Q: The target is a DUF7716 domain-containing protein from Myxococcaceae.

Target sequence: MSNFEWLGNILSRIETYPWFGHALYVEGNAPFETKTRAMVLAYDVYSDEPPPLAVAHGLRRTLSVDQAQGIVMNARMQRPEVTPSELVQAFNYYWKRDAFIDFSRQ

Starting minibinder: NEETDEERNARKAERYRAKYGPTVAAAIRQVFAEEGVELGAELEYDKKFELDEKILALAKREFPNFNRASLRVLVIAMLREALAR

Folding the sequences together gives this model.
């Protein structure tokens, strides 16, 4: 199993990934979970062709690293000690609602 | 009647295109003129990224409260269209 990571771990360390030309490719469907298997993969942002590893493992593209970094930064501004589970909650919220979560309304 | 992820993404793209598209199109025209780039040009990846950054900067100024990464998604899509024939 090369390069698979848990989504919660990816989001917890999202600032360590290249922000441009990389996206989160996930196994399965929303709502995603802390242990959803995923890969951060490079892709050609100007092409619809998926990366070979995404094809090989049947992964779907979700949000770009750039978008995910914004989600995590917003979450941490609300809760400096935000957990991996709460980060996944914020990711799912953005995926469904196209908006940043407001933890005070949850 | 549950909306699929693909259907939701298409609806989001339509909404973004309707609201922000005219401003992004204007930014593309301006940057292409400044850079001497023609519609349908074949460009290297690094040049495409350079144009993307300039287009995004112009468009973002008109929408200071809109998420930068989400606006970039639209910029990428419209830049691809401008470079396709």
């Amino acid at each position: 199993m090369s390069n698979f990571e848990w989504l919660g771990n990816i989001l917890s360390r999202i600032e360590t990934y290249p922000w441009f030309g990389h996206a989160l490719y996930v196994e399965g469907n929303a709502p995603f979970e802390t242990k959803t298997r995923a890969m951060v993969l490079a892709y050609d942002v100007y092409s619809d062709e998926p990366p070979p590893l995404a094809v090989a493992h049947g992964l779907r593209r979700t949000l770009s690293v750039d978008q995910a970094q914004g989600i995590v930064m917003n979450a941490r501004m609300q809760r400096p000690e935000v957990t991996p589970s709460e980060l996944v909650q914020a990711f799912n919220y953005y995926w469904k609602r196209d908006a940043f979560i407001d933890f005070s309304r949850q | 009647n549950e909306e699929t992820d693909e259907e939701r993404n298409a609806r989001k793209a339509e909404r973004y295109r309707a609201k922000y598209g005219p401003t992004v199109a204007a930014a593309i025209r301006q940057v292409f003129a400044e850079e001497g780039v023609e519609l349908g040009a074949e460009l290297e990846y690094d040049k495409k990224f350079e144009l993307d950054e300039k287009i995004l900067a112009l468009a973002k100024r008109e929408f200071p409260n809109f998420n930068r990464a989400s606006l970039r998604v639209l910029v990428i899509a419209m830049l691809r269209e401008a470079l396709a024939r």

A: Every structure and outcome here is a computed prediction, not a measurement.

Q: The first round changes binder arginine 80 to lysine, in helix 3. The arginine lies against target Tyr46 and Ser47, hydrogen-bonds to the Tyr46 backbone and forms a salt bridge with Asp48. What happens?

A: Predicted affinity is higher, and this becomes the current lead. Lys80 keeps target Tyr46 and Asp48 as partners but gives up Ser47 and the backbone bond. Binder Asp52 now packs against target Tyr46, while binder Arg72 leaves target Phe20. These contacts do not clearly explain the gain.

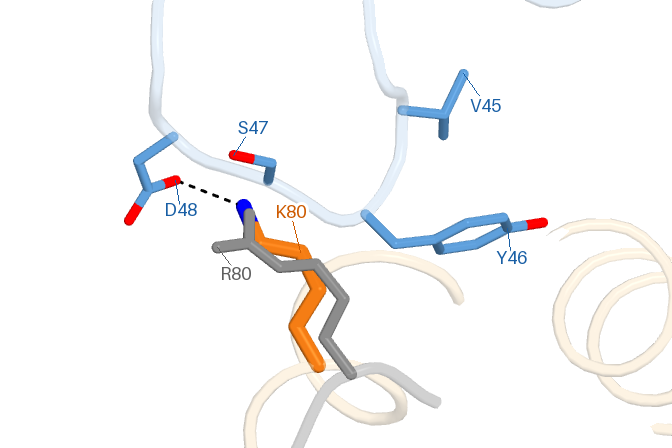
Arginine 80 (gray) to lysine (orange), beside target Tyr46, Ser47 and Asp48 (blue). Each close-up shows one of several predicted models, with close polar atoms joined by dashes; the discussion ignores those that don't recur across predictions.

Q: In helix 2, binder Lys48 rests against target Tyr46. What about lysine 48 to valine?

A: It ranks far worse, with no reliable placement on the target, so Lys48 stays. Valine is probably too short to cover the ring, and its branching suits a helix poorly.

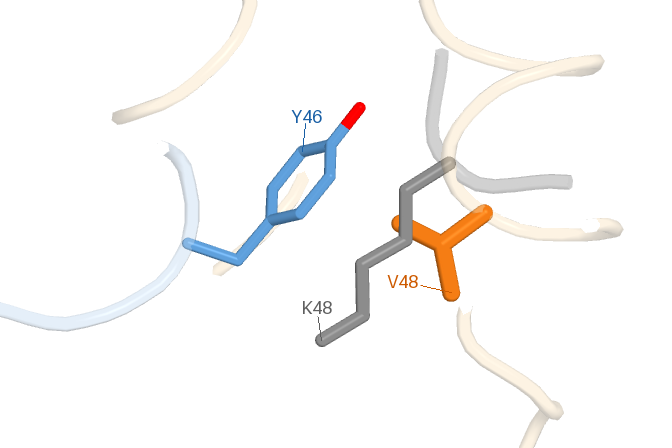
Lysine 48 to valine, with target Tyr46.

Q: Binder Lys12, in helix 1, touches target Asp98 and forms a salt bridge with it. How does lysine 12 to asparagine fare?

A: The variant is predicted to bind far more weakly and is dropped. Its position is uncertain, but a short, neutral amide would likely lack both the reach and the charge to hold that aspartate.

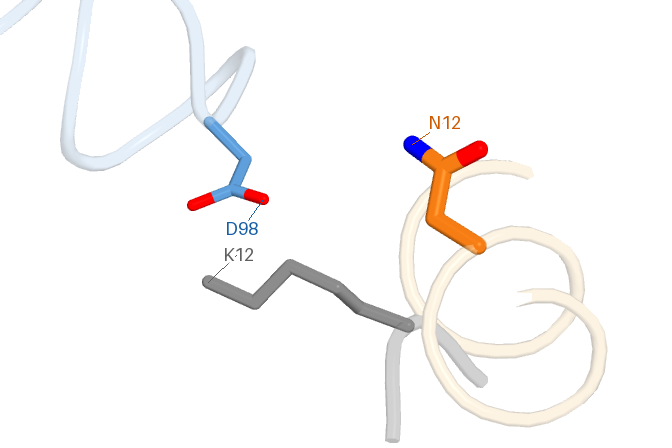
Lysine 12 to asparagine, overlaid on the earlier pose near target Asp98.

Q: Binder Arg72, in helix 3, leans on target Trp19. What comes of changing arginine 72 to tyrosine?

A: Predicted affinity is far lower, and no dependable binding arrangement emerges. A rigid ring may not fit where the flexible arginine does. It also removes a positive charge that pairs with target Asp66 in the starting design.

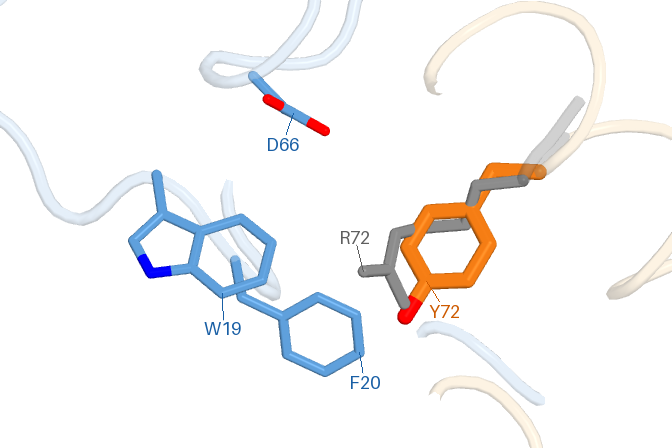
Arginine 72 to tyrosine, overlaid on the earlier pose near target Trp19, Phe20 and Asp66.

Q: And arginine 72 to valine, at that same contact with target Trp19?

A: This also ranks far worse, leaving the complex poorly defined. Neither an aromatic ring nor a small hydrophobic group substitutes, suggesting a need for arginine's length, charge or both. The current lead keeps Arg72.

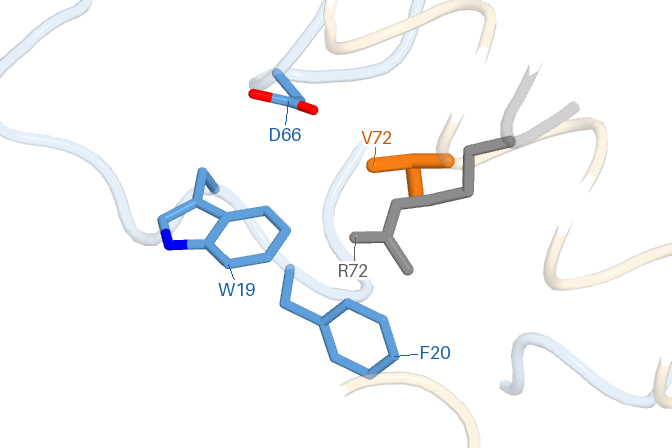
Arginine 72 to valine, with target Trp19, Phe20 and Asp66.

Q: Binder Phe49, in helix 2, sits against target Trp19 and Phe20. What does phenylalanine 49 to methionine do?

A: It is expected to reduce affinity sharply, so Phe49 remains. The new contacts cannot be read with confidence. Methionine is hydrophobic too, but the target's aromatic pair probably favors a flat, rigid partner.

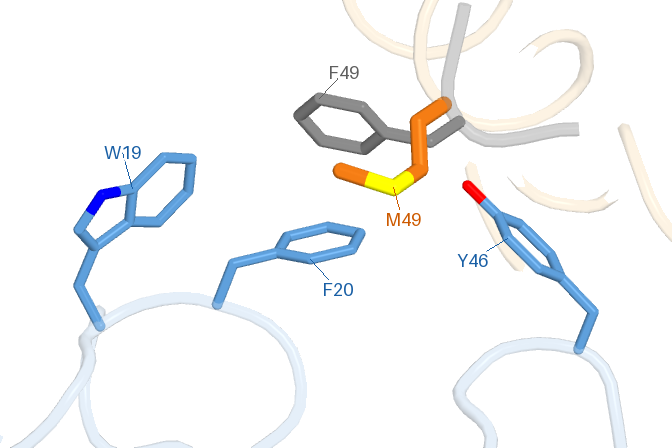
Phenylalanine 49 to methionine, with target Trp19, Phe20 and Tyr46.

Q: Binder Tyr16, in helix 1, touches and hydrogen-bonds to target Asp98. What about tyrosine 16 to arginine?

A: This design is predicted to bind more tightly and becomes the current lead. Arg16 forms a salt bridge with target Asp98, plausibly a better match than a neutral hydroxyl. Binder Asp5, Asn9 and Asn67 also gain packing against target Arg60, Trp95 and Phe100, respectively, although Asp5 loses its hydrogen bond to Trp95.

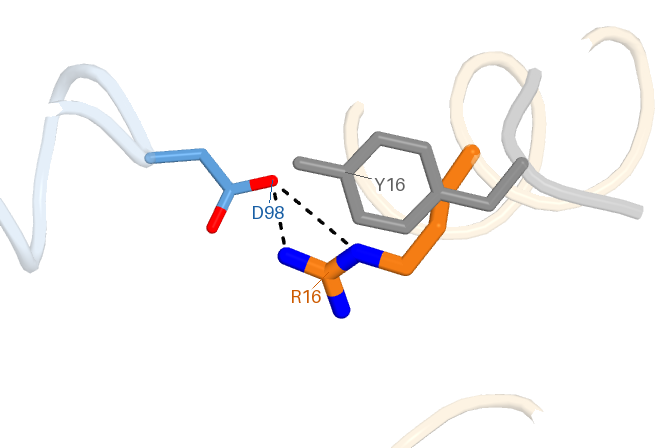
Tyrosine 16 to arginine, with target Asp98.

Q: In helix 2, binder Tyr45 contacts target Phe20, Asp44 and Tyr46. How does tyrosine 45 to valine compare?

A: It ranks far worse and is set aside. The binder finds no convincing position, perhaps because valine cannot span the surface that the large ring covers.

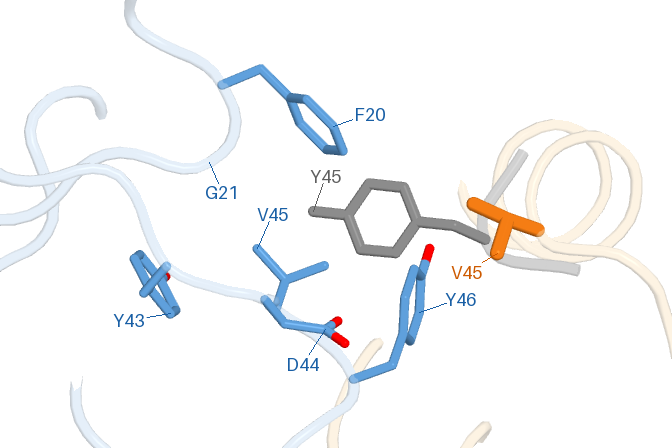
Tyrosine 45 to valine, with target residues including Phe20, Asp44 and Tyr46.

Q: The next round pairs arginine 8 to valine, in helix 1, with asparagine 67 to aspartate, in a loop. Binder Arg8 touches target Lys96, while binder Asn67 hydrogen-bonds to target Tyr94 and rests on Phe100. What is the result?

A: Together they are expected to enhance affinity, and both enter the current lead. Val8 only grazes target Trp95 and Lys96, while Asp67 keeps the asparagine's contacts. Binder Asp5 gains contact with target Asn29 and a hydrogen bond to the Ala30 backbone. Binder Lys12 now meets target Trp95, and binder Ser70 loses its bond to target Tyr94.

Removing a positive charge beside target Lys96 may help, as may offering Tyr94 a charged acceptor, but neither mutation can be credited alone.

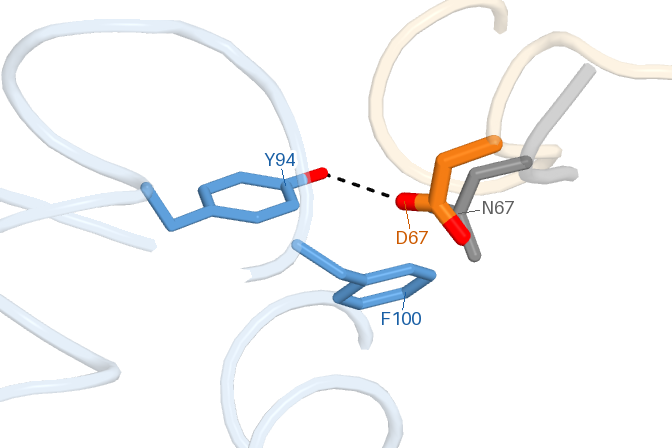
Asparagine 67 to aspartate, with target Tyr94 and Phe100.

Q: Back at binder Lys48, which lies against target Tyr46, what about lysine 48 to arginine?

A: Predicted affinity is much lower, with no trustworthy pose, so lysine stays. Positive charge alone is apparently not enough. Taken with the valine result, this suggests that lysine's long, slender shape matters beside the ring.

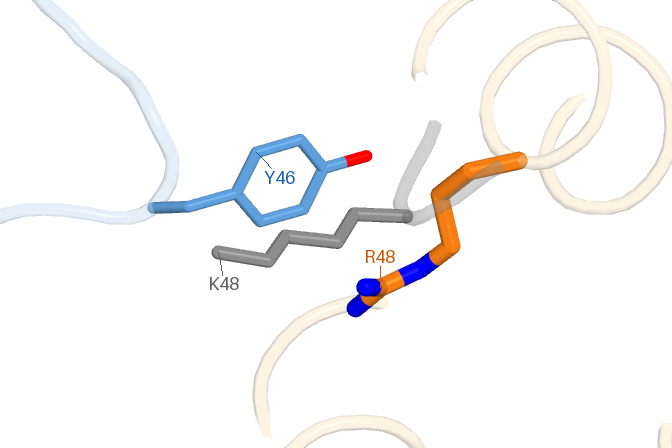
Lysine 48 to arginine, with target Tyr46.

Q: Binder Asn9, in helix 1, touches target Trp95. What follows from asparagine 9 to glutamate?

A: It ranks better and is carried forward. Glu9 still touches that tryptophan, while binder Phe66, Leu79 and Lys80 gain contacts with target Asp98, Tyr46 and Ser47, respectively. Glutamate favors helices more than asparagine does and might help seat the binder, though the local contact does not explain the gain.

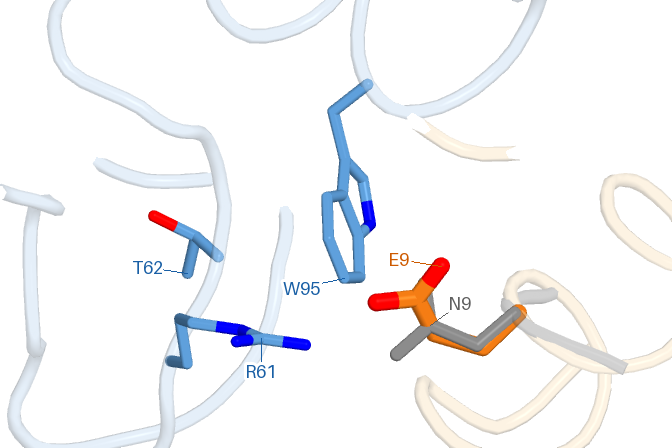
Asparagine 9 to glutamate, with target Arg61, Thr62 and Trp95.

Q: Binder Lys80 now touches target Tyr46 and Ser47 and pairs with Asp48. What does reverting lysine 80 to arginine do?

A: Predicted affinity is about the same, and the current lead keeps lysine. Arginine restores the hydrogen bond to target Tyr46's backbone, but binder Leu79 loses contact with that tyrosine. Both side chains reach target Asp48, so lysine's earlier advantage seems to depend on the surrounding design.

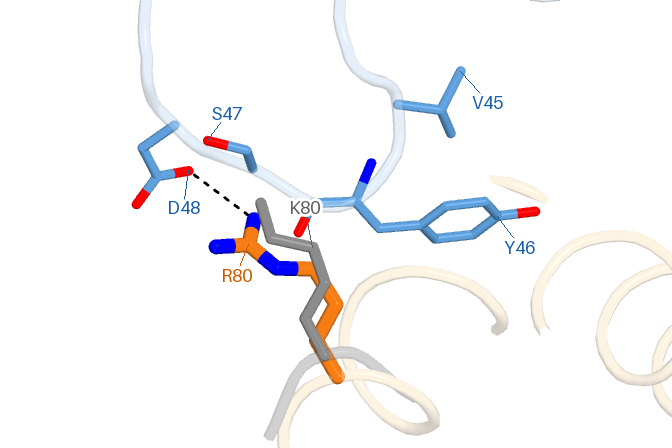
Lysine 80 to arginine, with target Tyr46, Ser47 and Asp48.

Q: Binder Ser70, in helix 3, currently hydrogen-bonds to target Asp98. How about serine 70 to aspartate?

A: The variant is predicted to bind more weakly and is not kept. Asp70 puts a negative charge against target Asp98, making repulsion the likely cause. Binder Lys12 gains a salt bridge to Asp98, while binder Phe66 loses contact with it.

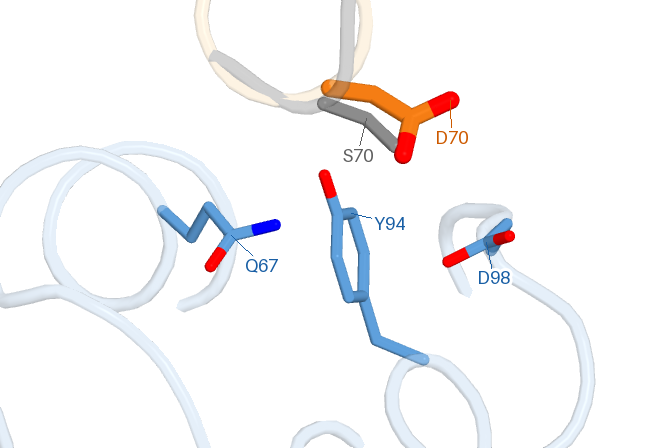
Serine 70 to aspartate, with target Gln67, Tyr94 and Asp98.

Q: Binder Phe66, in a loop, also borders target Asp98. What happens with phenylalanine 66 to tyrosine?

A: The ranking is essentially unchanged, so Phe66 stays. Tyr66 keeps the packing and adds a hydrogen bond to target Asp98, and binder Ser70 bonds to target Tyr94. The new bonds may only repay the cost of taking polar groups out of water.

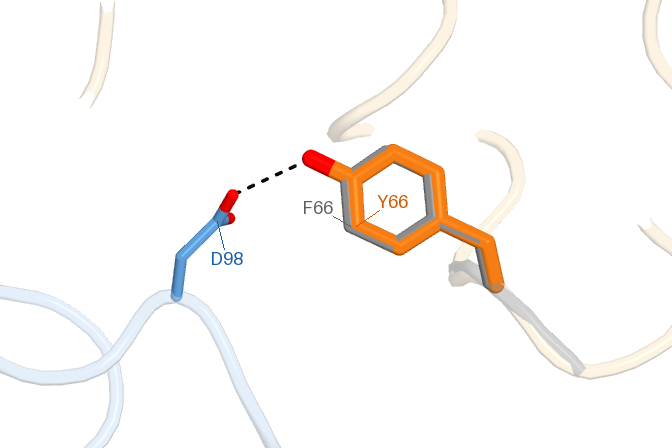
Phenylalanine 66 to tyrosine, with target Asp98.

Q: Binder Arg16 has a salt bridge to target Asp98. What about arginine 16 to lysine?

A: This is expected to reduce affinity, and arginine is retained. The bridge survives, but binder Asp5 and Val8 lose their packing against target Trp95, and binder Arg11 loses a hydrogen bond to the target's Lys96 backbone. Arginine's broader charged group may position helix 1 better.

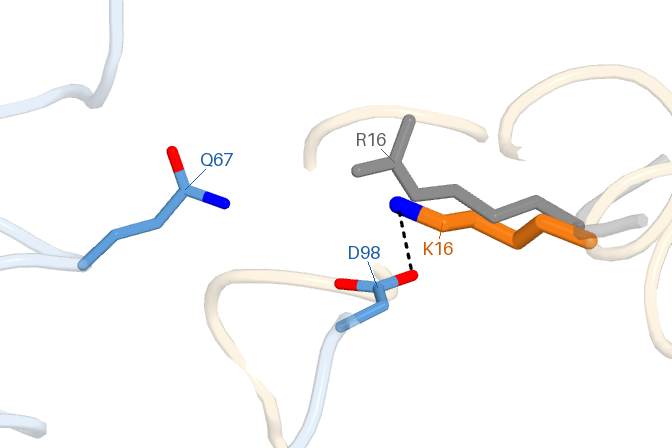
Arginine 16 to lysine, with target Gln67 and Asp98.

Q: Another round combines lysine 12 to tyrosine with arginine 16 to proline. Binder Lys12 touches target Trp95 and Asp98 and hydrogen-bonds to the Trp95 backbone, while binder Arg16 pairs with Asp98. How does it fare?

A: It ranks far worse, and neither mutation is kept. Tyr12 merely brushes target Arg97, and Pro16 scarcely reaches target Asp98. Binder Asp5 loses target Asn29, Ala30 and Trp95, though binder Ser70 gains a bond to target Tyr94. Losing both positive charges probably hurts, and proline may distort the helix, but these effects cannot be separated.

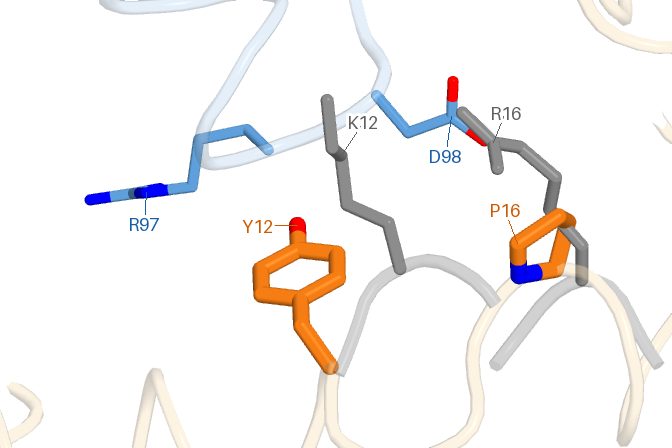
Lysine 12 to tyrosine and arginine 16 to proline, with the old binder overlaid on the new pose near target Arg97 and Asp98.

Q: Which design ranks best overall?

A: The one combining arginine 80 to lysine, tyrosine 16 to arginine, arginine 8 to valine, asparagine 67 to aspartate and asparagine 9 to glutamate. It ranks far better than the start, and its interface is predicted with confidence.

Its sequence: NEETDEEVEARKAERRRAKYGPTVAAAIRQVFAEEGVELGAELEYDKKFELDEKILALAKREFPNFDRASLRVLVIAMLKEALAR

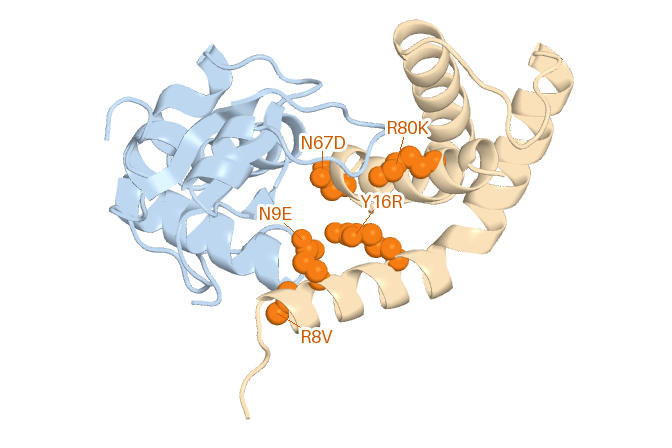
The final complex, with the target pale blue, the binder pale orange and side chains that differ from the start as orange spheres.

Q: What does this target want from a binder?

A: The predictions favor aromatic rings at binder positions 45 and 49, covering the target patch formed by Trp19, Phe20 and Tyr46. Beside them, they favor binder Lys48 against target Tyr46, and binder Arg72 against target Trp19 and Asp66. Either lysine or arginine at binder position 80 can pair with target Asp48.

Around target Trp95 and Asp98, they favor long, positive side chains, binder Lys12 and Arg16, with Glu9 against the tryptophan and neutral Ser70 beside the aspartate. The best design also sets binder Asp5 and Glu6 against target Arg60, and binder Asp67 against target Tyr94 and Phe100.

The predictions disfavor shortening the side chains on the aromatic patch, adding negative charge beside target Asp98 or removing the positive charges near it, and proline in helix 1 is probably best avoided. Even conservative swaps at binder positions 16, 48 and 49 lower predicted affinity, so shape appears to matter there as well as charge or hydrophobicity.